# Recognizing a Methionine Loop on an ABC Transporter Subunit

A methionine in a surface loop, with an aspartate two residues along, marks a binding site on the daunorubicin ABC transporter ATP-binding protein from Bacillus. Its partner here is a helical minibinder of 73 residues. Every structure described is computed rather than measured, as is every verdict on whether an edit strengthens, weakens or maintains binding.

Target sequence: MRNAFRGGLIYFSYNKMQPILNGLSLSIEDKQIYGLLGKSGSGKSTLVRVMLGLEKAESGKLQWFNEIPNPSTKRRIGYVPQNLAFMYDLSVYENVLSFGKLYGLKEQNLKKQVKYALELFELWDERNQRSGDLSIDMKQRLNIACGIVHNPDVVILDEPTFGLDPQASKYILNRIVELNKTRVTIIYISSNTEEVKKICSHVGIIHNGKLVCEGRLEDVIQKYADQPIIELELHENVKCYTEKLKGYKIAYTEEHCIGIEETDTSLIHSIKERFGSEIQKIIYMPSDLEQVLHKLTERNLGN

Starting binder: MSIEELFNGPPTLARAVEIFLQLVKIYNEKQPGLSKEQRKELEDGLMEAKERIYEGEDNKEIIKKFRKLYDML

Predicted structure:
């Protein structure tokens, strides 16, 4: 079947007065890398808890693998929380082994899967090292290895690059892509639009307990992104520049700041020539996923 | 949410999981100051309680055990 997960009209609240999930629907197909985007407080963490069966939805339907969840469902899912879930005083090998046992791997398969998981994240040579002595990037690699040792069909990763430098983040992203190539579905939870753009084929944006958009990454950008914007911060009030602003398509104005739609690729050069030293700061805002996220989550949608 | 707020709330599965994750974090931060015996007891206790969460045992009892482990820290 094609769906890894399907949720329909999911409602949830902790205190029964204010919904955290408010009629949320989403669909994740097998073998996708699906990016779940949302700002703090959007309901992302609550949705993950409901998906994992850690919270019970007040209403709505959910299925894993086209079935209502059953006791074996959780063995097919790997969860990698943002916080490190392993014990520092155990060796790298002992930590991954303990997660494999937890998920029911038998002894001979257990050792094979532990080695595989550690090799995938290039930790096999460190297998006897105390886990607390690993660098921060290696600790995150270990955290992921623990979540995949049981060979799940779906892996949920919650902000797995948080706190890492760009090179370490790139490494983690590449390993996630390699894991997906083995037919594993990835649910990538992040607020980092560049990472989502880099590895995800599909995206869902959650805001105020609703999925405000969902689809192929390219289709979402095409549907919701505005034209690129050239933002000028000017030394004087924008009213002083009315004549210089004629002929431009203005997206917005503020006291010393104006957004101009980029109607052609030479526009930024002509703006620099026309305004010259009047420009205190110039910012290019491309038509991309960050713009979409900002647009859909920084506005009150008819409330 | 602080670990104390989690302990004082309803004994749900989500709370048990969140308490576990916070205890692992707190334990990892404090372990250098613990004796070898204390570290063994805490590690064994946390691993046992994790297994009980996974097997779907009574969340109230699991959270009570977490409180005892937290009190050792």
């Amino acid at each position: 079947m094609r769906n890894a997960f399907r949720g329909g009209l999911i409602y949830f609240s902790y205190n029964k007065m204010q919904p955290i999930l408010n009629g949320l629907s989403l669909s994740i197909e097998d073998k996708q890398i699906y990016g779940l985007l949302g700002k703090s407080g959007s309901g992302k963490s609550t949705l993950v808890r409901v998906m994992l069966g850690l919270e019970k939805a007040e209403s709505g339907k959910l299925q894993w693998f086209n079935e209502i969840p059953n006791p074996s469902t959780k063995r097919r899912i790997g969860y990698v929380p943002q916080n490190l879930a392993f014990m520092y005083d155990l060796s790298v090998y002992e930590n991954v082994l303990s997660f494999g046992k937890l998920y029911g791997l038998k002894e001979q398969n257990l050792k094979k899967q532990v080695k595989y998981a550690l090799e995938l994240f290039e930790l096999w040579d460190e297998r006897n090292q105390r886990s607390g002595d690993l660098s921060i990037d290696m600790k995150q690699r270990l955290n992921i290895a623990c979540g995949i040792v049981h060979n799940p069909d779906v892996v949920i990763l919650d902000e797995p690059t948080f706190g890492l430098d760009p090179q370490a983040s790139k490494y983690i992203l590449n390993r996630i892509v390699e894991l997906n190539k083995t037919r594993v579905t990835i649910i990538y939870i992040s607020s980092n639009t560049e990472e989502v753009k880099k590895i995800c084929s599909h995206v869902g944006i959650i805001h105020n307990g609703k999925l405000v958009c969902e689809g192929r990454l390219e289709d979402v950008i095409q549907k919701y992104a505005d034209q690129p914007i050239i933002e000028l911060e000017l030394h004087e009030n924008v009213k002083c520049y009315t004549e210089k602003l004629k002929g431009y398509k203005i997206a917005y104005t503020e006291e010393h700041c104006i957004g101009i739609e980029e109607t052609d690729t030479s526009l930024i050069h002509s703006i620099k020539e026309r305004f010259g030293s009047e420009i205190q700061k110039i910012i290019y805002m491309p038509s991309d996923l960050e713009q979409v996220l900002h647009k859909l989550t920084e506005r009150n949608l008819g409330n | 949410m602080s670990i104390e707020e989690l302990f004082n709330g309803p004994p749900t599965l989500a709370r048990a999981v969140e308490i576990f994750l916070q205890l692992v974090k707190i334990y990892n931060e404090k372990q250098p100051g613990l004796s070898k015996e204390q570290r063994k007891e805490l590690e064994d206790g946390l691993m046992e309680a994790k297994e009980r969460i996974y097997e779907g045992e009574d969340n109230k009892e699991i959270i009570k055990k977490f409180r005892k482990l937290y009190d050792m820290l």

In the starting model, the binder's Val24, Leu46 and Met47 gather around that methionine, Met87. From the binder's second helix, Leu21 rests on target Ala85, Asn28 hydrogen-bonds to the loop's backbone, and Gln31 hydrogen-bonds to target Arg130. From the third helix, Arg39 and Glu43 approach target Asp89, and Lys50 lies against target Leu102. Each mutant is made from, and compared with, the current lead, which at first is this starting design.

## Mutant 1: R39K, E43K and N59A

Predicted affinity following R39K, E43K and N59A turns out far higher. Before the edits, binder Arg39 forms a salt bridge with target Asp89, while Glu43 holds a like charge close to the same carboxylate. Afterwards, Lys43 supplies the salt bridge and also lies against target Met87 and Leu90, and Lys39 only grazes Asp89. Position 59, in the fourth helix, has no lasting target contact in either form.

The binder also shifts: its Ala14 meets target Arg49, its Tyr27 gains a hydrogen bond to Asp89, and its Gln31 loses the one to Arg130. Turning repulsion into attraction at position 43 is a plausible source of the gain, although no edit is tested alone. All three are carried forward in the new lead.

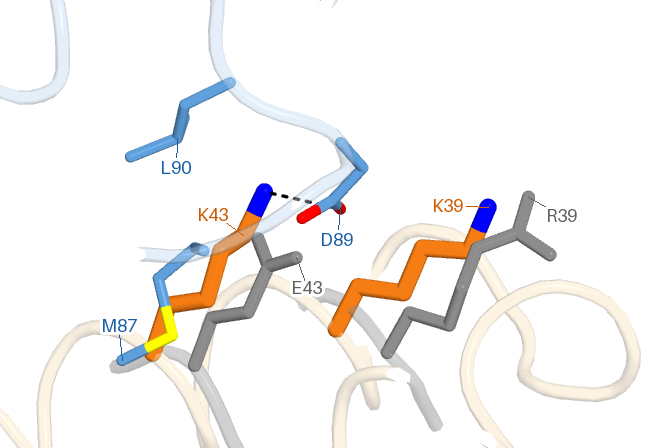
E43K and R39K beside target Met87, Asp89 and Leu90, with old side chains in gray, new ones in orange and target residues in blue. In every panel, a dashed line is a polar contact in that particular model; the description keeps to bonds found in a majority of the models.

## Mutant 2: N28M

In brief, the prediction for N28M is much worse. In the current lead, Asn28 of the second helix hydrogen-bonds to the backbone of target Phe86 and Tyr88 and touches Met87 and Tyr88. The mutant cannot be placed reliably on the target. Methionine lacks the amide that pairs with exposed backbone groups, so the loss of those bonds is a likely cause.

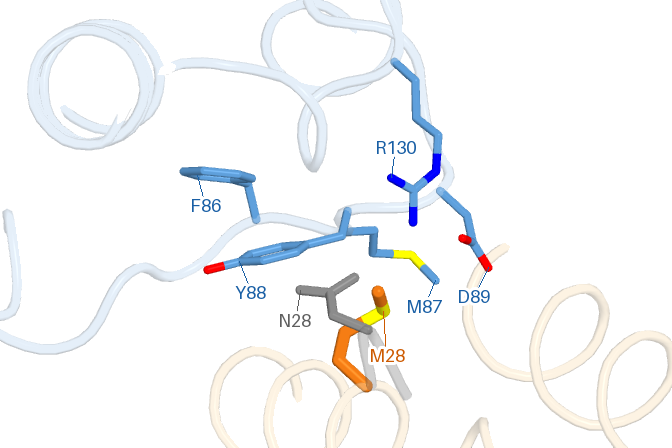
N28M with target Phe86, Met87, Tyr88, Asp89 and Arg130.

## Mutant 3: V24W

According to the prediction, the V24W mutant binds the target far worse than the current lead. Binder Val24, a helical turn from Asn28, sits against target Ala85 and Met87. With tryptophan there, no trustworthy arrangement of the complex emerges. The indole ring is probably too large for a place where helix and loop come so close.

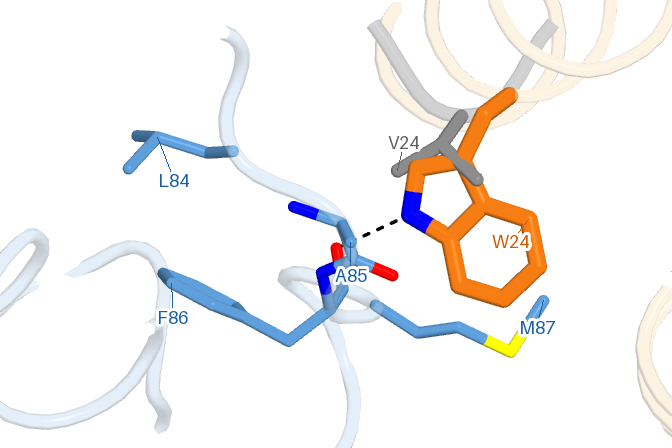
V24W with target Leu84, Ala85, Phe86 and Met87.

## Mutant 4: T12V, L21P and K43R

With T12V, L21P and K43R, modelled binding comes out much weaker than for the current lead. Val12, in a binder loop, cannot make threonine's hydrogen bond to target Glu55. Pro21 keeps leucine's contact with target Pro81 but loses Ala85, while Arg43 preserves the salt bridge to Asp89.

Contacts at the start of the second helix also rearrange. Binder Leu13 leaves target Leu54, and Ala14 loses both its backbone hydrogen bond to Leu54 and its contact with Arg49. Instead, binder Arg15, Ala16 and Val17 meet target Glu55, Leu54 and Arg49, respectively. Proline within a helix is the chief suspect, since it has no backbone NH to donate, but the effects cannot be separated.

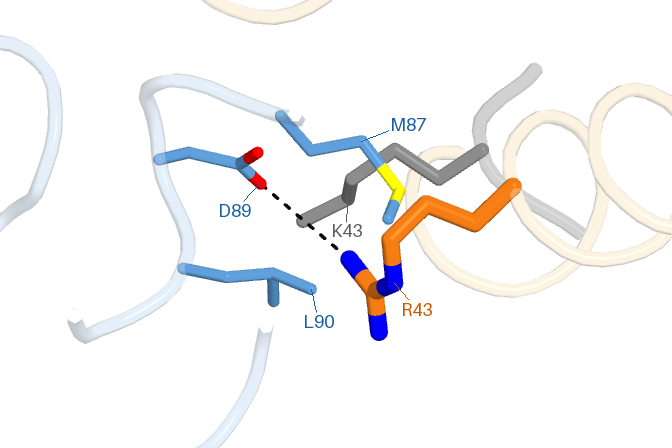
K43R with target Met87, Asp89 and Leu90.

## Mutant 5: L13F

After L13F, computed affinity holds. Leucine and phenylalanine both lean on target Leu54 from the start of the binder's second helix. Either hydrophobic side chain seems adequate, and the ring finds no additional partner. The current lead keeps Leu13.

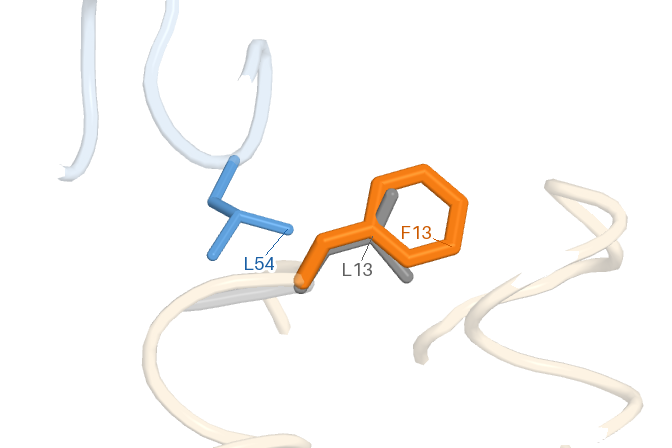
L13F beside target Leu54.

## Mutant 6: E51V

With E51V, predicted binding stays about level. Glu51, in the binder's third helix, touches target Leu102, and valine does likewise; binder Lys50 also picks up a contact with target Phe99. Because the partner at position 51 is nonpolar, the glutamate's charge probably contributes little. The edit is not carried forward.

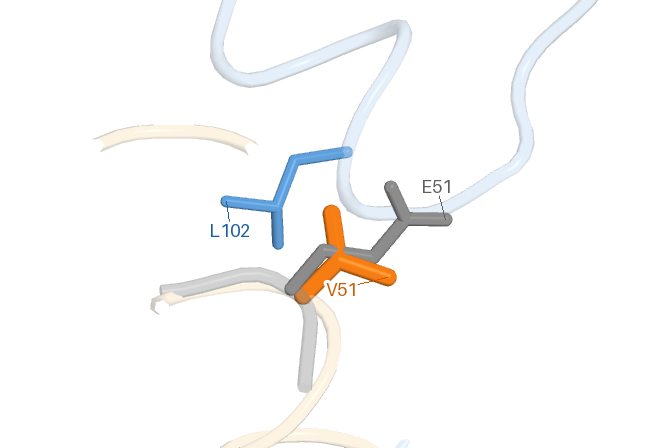
E51V beside target Leu102.

## Mutant 7: E51P

Expected affinity following E51P turns out far lower. Pro51 still touches target Leu102, and binder Met47 and Lys50 gain contacts with target Leu102 and Phe99, respectively, so the contacts do not explain the drop. Since valine is tolerated here, the likely fault is proline's disturbance of the third helix.

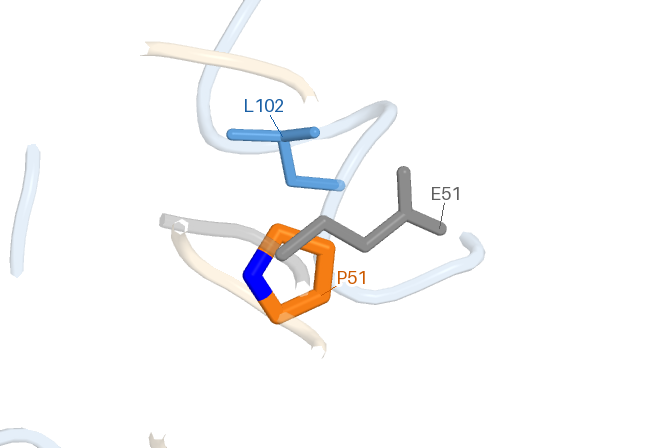
E51P beside target Leu102.

## Mutant 8: T12K

In a word, the computed effect of T12K is neutral. The hydrogen bond from binder Thr12 to target Glu55 becomes a salt bridge. An ion pair between loops may gain little once the costs of shedding water and ordering a long side chain are paid. Thr12 stays.

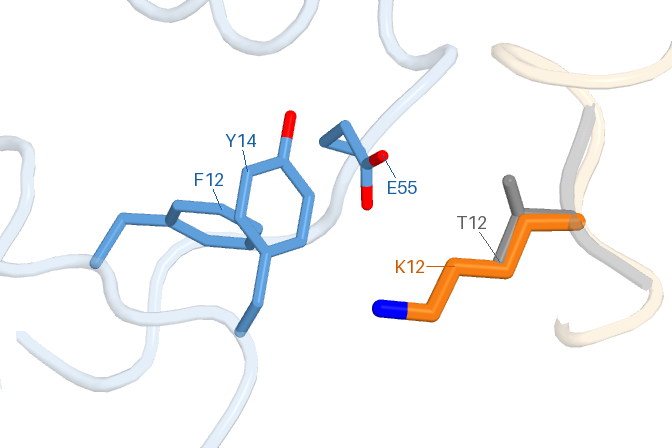
T12K with target Phe12, Tyr14 and Glu55.

## Mutant 9: V17A, Y27V and L46F

The mutant carrying V17A, Y27V and L46F is predicted to bind far worse than the current lead. In the second helix, Ala17 scarcely reaches target Leu54, on which valine rested. Val27 retains contact with target Met87 but gives up tyrosine's contact and hydrogen bond with Asp89. In the third helix, Phe46 meets Met87 as leucine did.

Binder Lys43, though unedited, loses its hold on Met87 and its salt bridge to Asp89, while binder Tyr54 gains a backbone hydrogen bond to target Lys74. The unravelling around Asp89 may well account for the result, but it cannot be assigned to one edit.

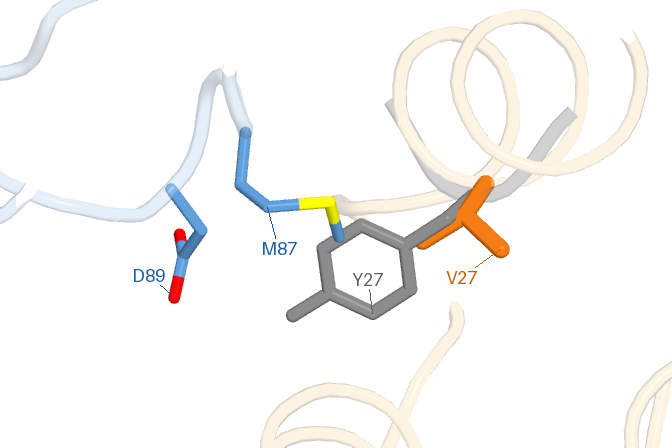
Y27V with target Met87 and Asp89.

## Mutant 10: K39L

With K39L, modelled binding comes out weaker than for the current lead. Lys39, in the third helix, only brushes target Asp89, and leucine makes no persistent contact. Binder Val24, Lys43 and Met47 lose packing against target Ala85, Asp89 and Ser98, respectively. Meanwhile, binder Gln31 gains hydrogen bonds to Asp89 and Arg130, and Thr12 settles against target Glu55. Charges attract without touching, which may be why the lysine matters despite so little contact.

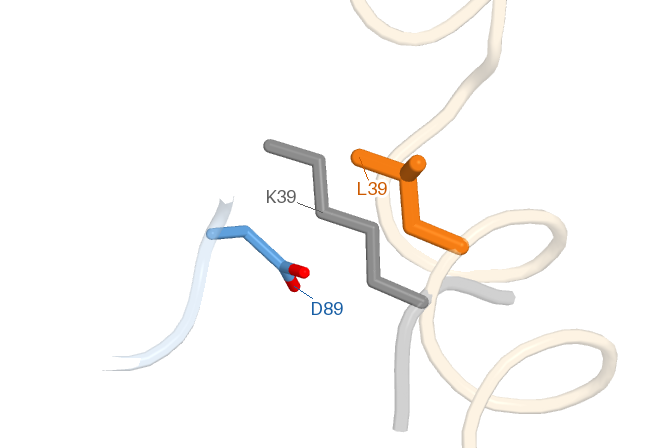
K39L near target Asp89.

## Mutant 11: Y27I

As a result of Y27I, predicted affinity falls sharply. Binder Tyr27 lies across target Met87 and Asp89 and hydrogen-bonds to the latter, whereas isoleucine makes only glancing contact with Met87. Binder Asn28 and Lys43 also lose touch with Met87, and Val24 with Ala85, although Lys50 gains target Phe99. This single edit suggests that a hydrophobic side chain is not enough at position 27 without tyrosine's reach and hydroxyl group.

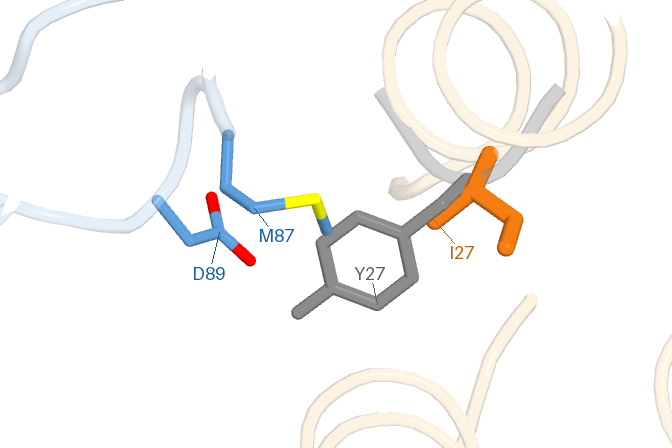
Y27I with target Met87 and Asp89.

## Mutant 12: E51D

With E51D, computed binding holds steady. The shorter acid still touches target Leu102, and binder Lys50 again meets target Phe99. Glutamate, valine and aspartate all fare alike at position 51, which supports reading the proline result as a backbone effect. The current lead retains Glu51.

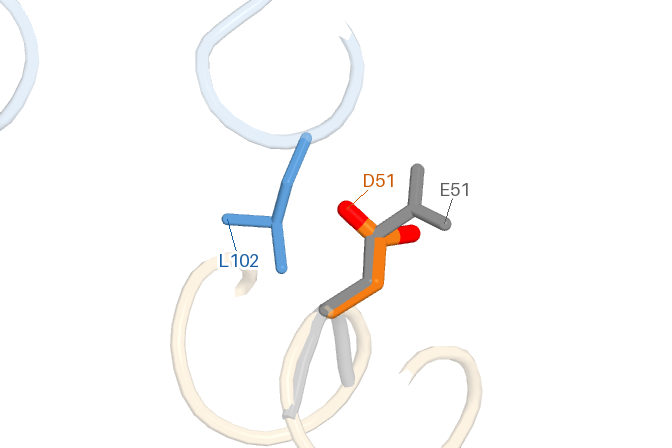
E51D beside target Leu102.

## Mutant 13: A14I

Predicted affinity following A14I turns out lower. Ala14, early in the binder's second helix, nestles among target Arg49, Leu54 and Glu55, and its backbone hydrogen-bonds to that of Leu54. Isoleucine keeps the same neighbours but loses the hydrogen bond. Its branched side chain presumably holds the two backbones apart.

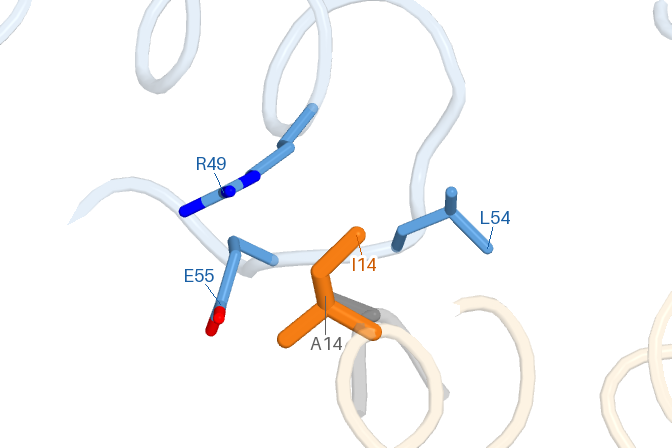
A14I with target Arg49, Leu54 and Glu55.

## Mutant 14: V17M

Summed up in a word, the prediction for V17M is better. Both side chains rest on target Leu54 from the binder's second helix, so no new partner explains the gain. The longer, more flexible methionine may fit the leucine more closely, and it generally suits a helix better than valine does. The edit is carried forward, and this mutant becomes the current lead.

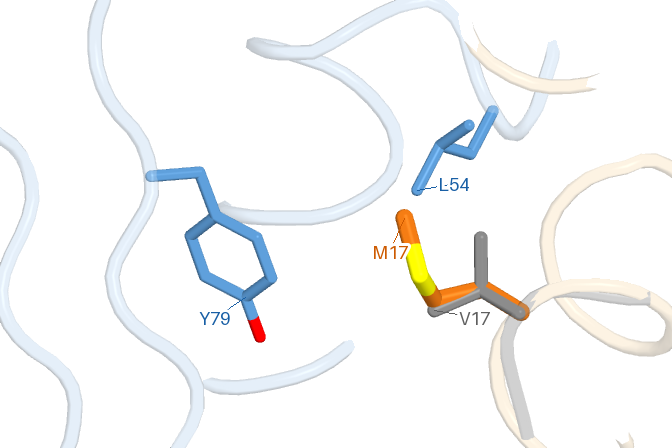
V17M with target Leu54 and Tyr79.

## Mutant 15: F20V, V24K and K39E

According to the prediction, the mutant with F20V, V24K and K39E binds far worse than the current lead. Beforehand, binder Phe20 skims target Ala85, Val24 fits against Ala85 and Met87, and Lys39 lies at the edge of Asp89. Afterwards, the binder has no dependable placement, so there are no new contacts to read. Lys24 would bring a charge into a nonpolar contact, Glu39 could repel Asp89, and Val20 might loosen the binder's own core. Any of these may contribute.

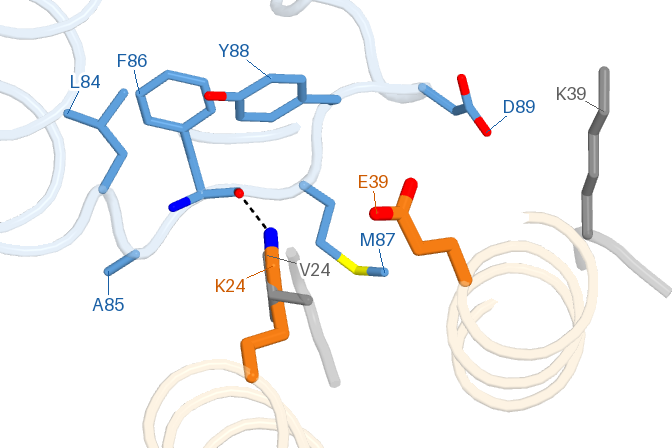
V24K and K39E with target Leu84, Ala85, Phe86, Met87, Tyr88 and Asp89.

## The final design

The best design of the series is mutant 14, which carries V17M, R39K, E43K and N59A and is predicted to bind far better than the start.

Final binder: MSIEELFNGPPTLARAMEIFLQLVKIYNEKQPGLSKEQKKELKDGLMEAKERIYEGEDAKEIIKKFRKLYDML

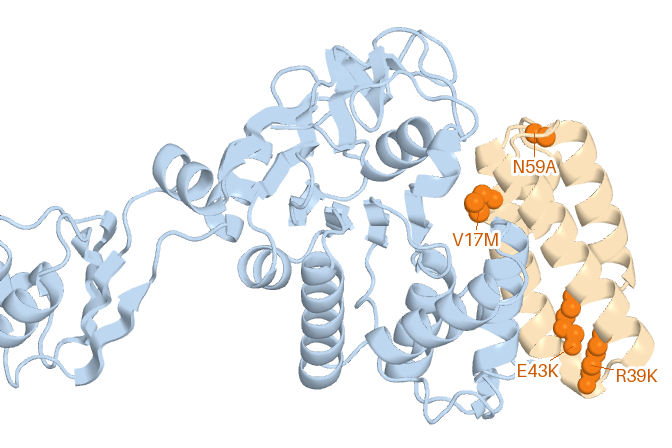
The final complex, with the target in pale blue, the binder in pale orange and the side chains that differ from the start as orange spheres.

## What this target wants from a binder

The predictions favor a binder that surrounds target Met87 with nonpolar surface and satisfies the polar groups beside it. On the binder, that means a compact hydrophobic residue at 24, supported by Leu21, Leu46 and Met47, an asparagine at 28 to pair with the loop's backbone, and a tyrosine at 27 to span Met87 and Asp89. Near Asp89 they favor positive charge, with Lys43 in a salt bridge and Lys39 close by.

At the patch around target Leu54, the models prefer a small residue at binder position 14, which lets the backbones meet, and methionine over valine at 17. Leucine or phenylalanine serves at 13, and threonine or lysine at 12. Over by target Leu102, binder position 51 accepts either acid or valine. The final model also pairs binder Glu18 with target Arg49 and binder Glu55 with target Lys74, and sets binder Tyr54 against target Lys74, Leu102 and Tyr103, though no mutant tests those positions.

The predictions argue against extra bulk at binder positions 14 and 24, and against nonpolar replacements for Tyr27, Asn28 or Lys39. They also disfavor proline in the interface helices. On the less direct evidence of combined edits, a charge at 24 and acidic side chains facing target Asp89 are best avoided too.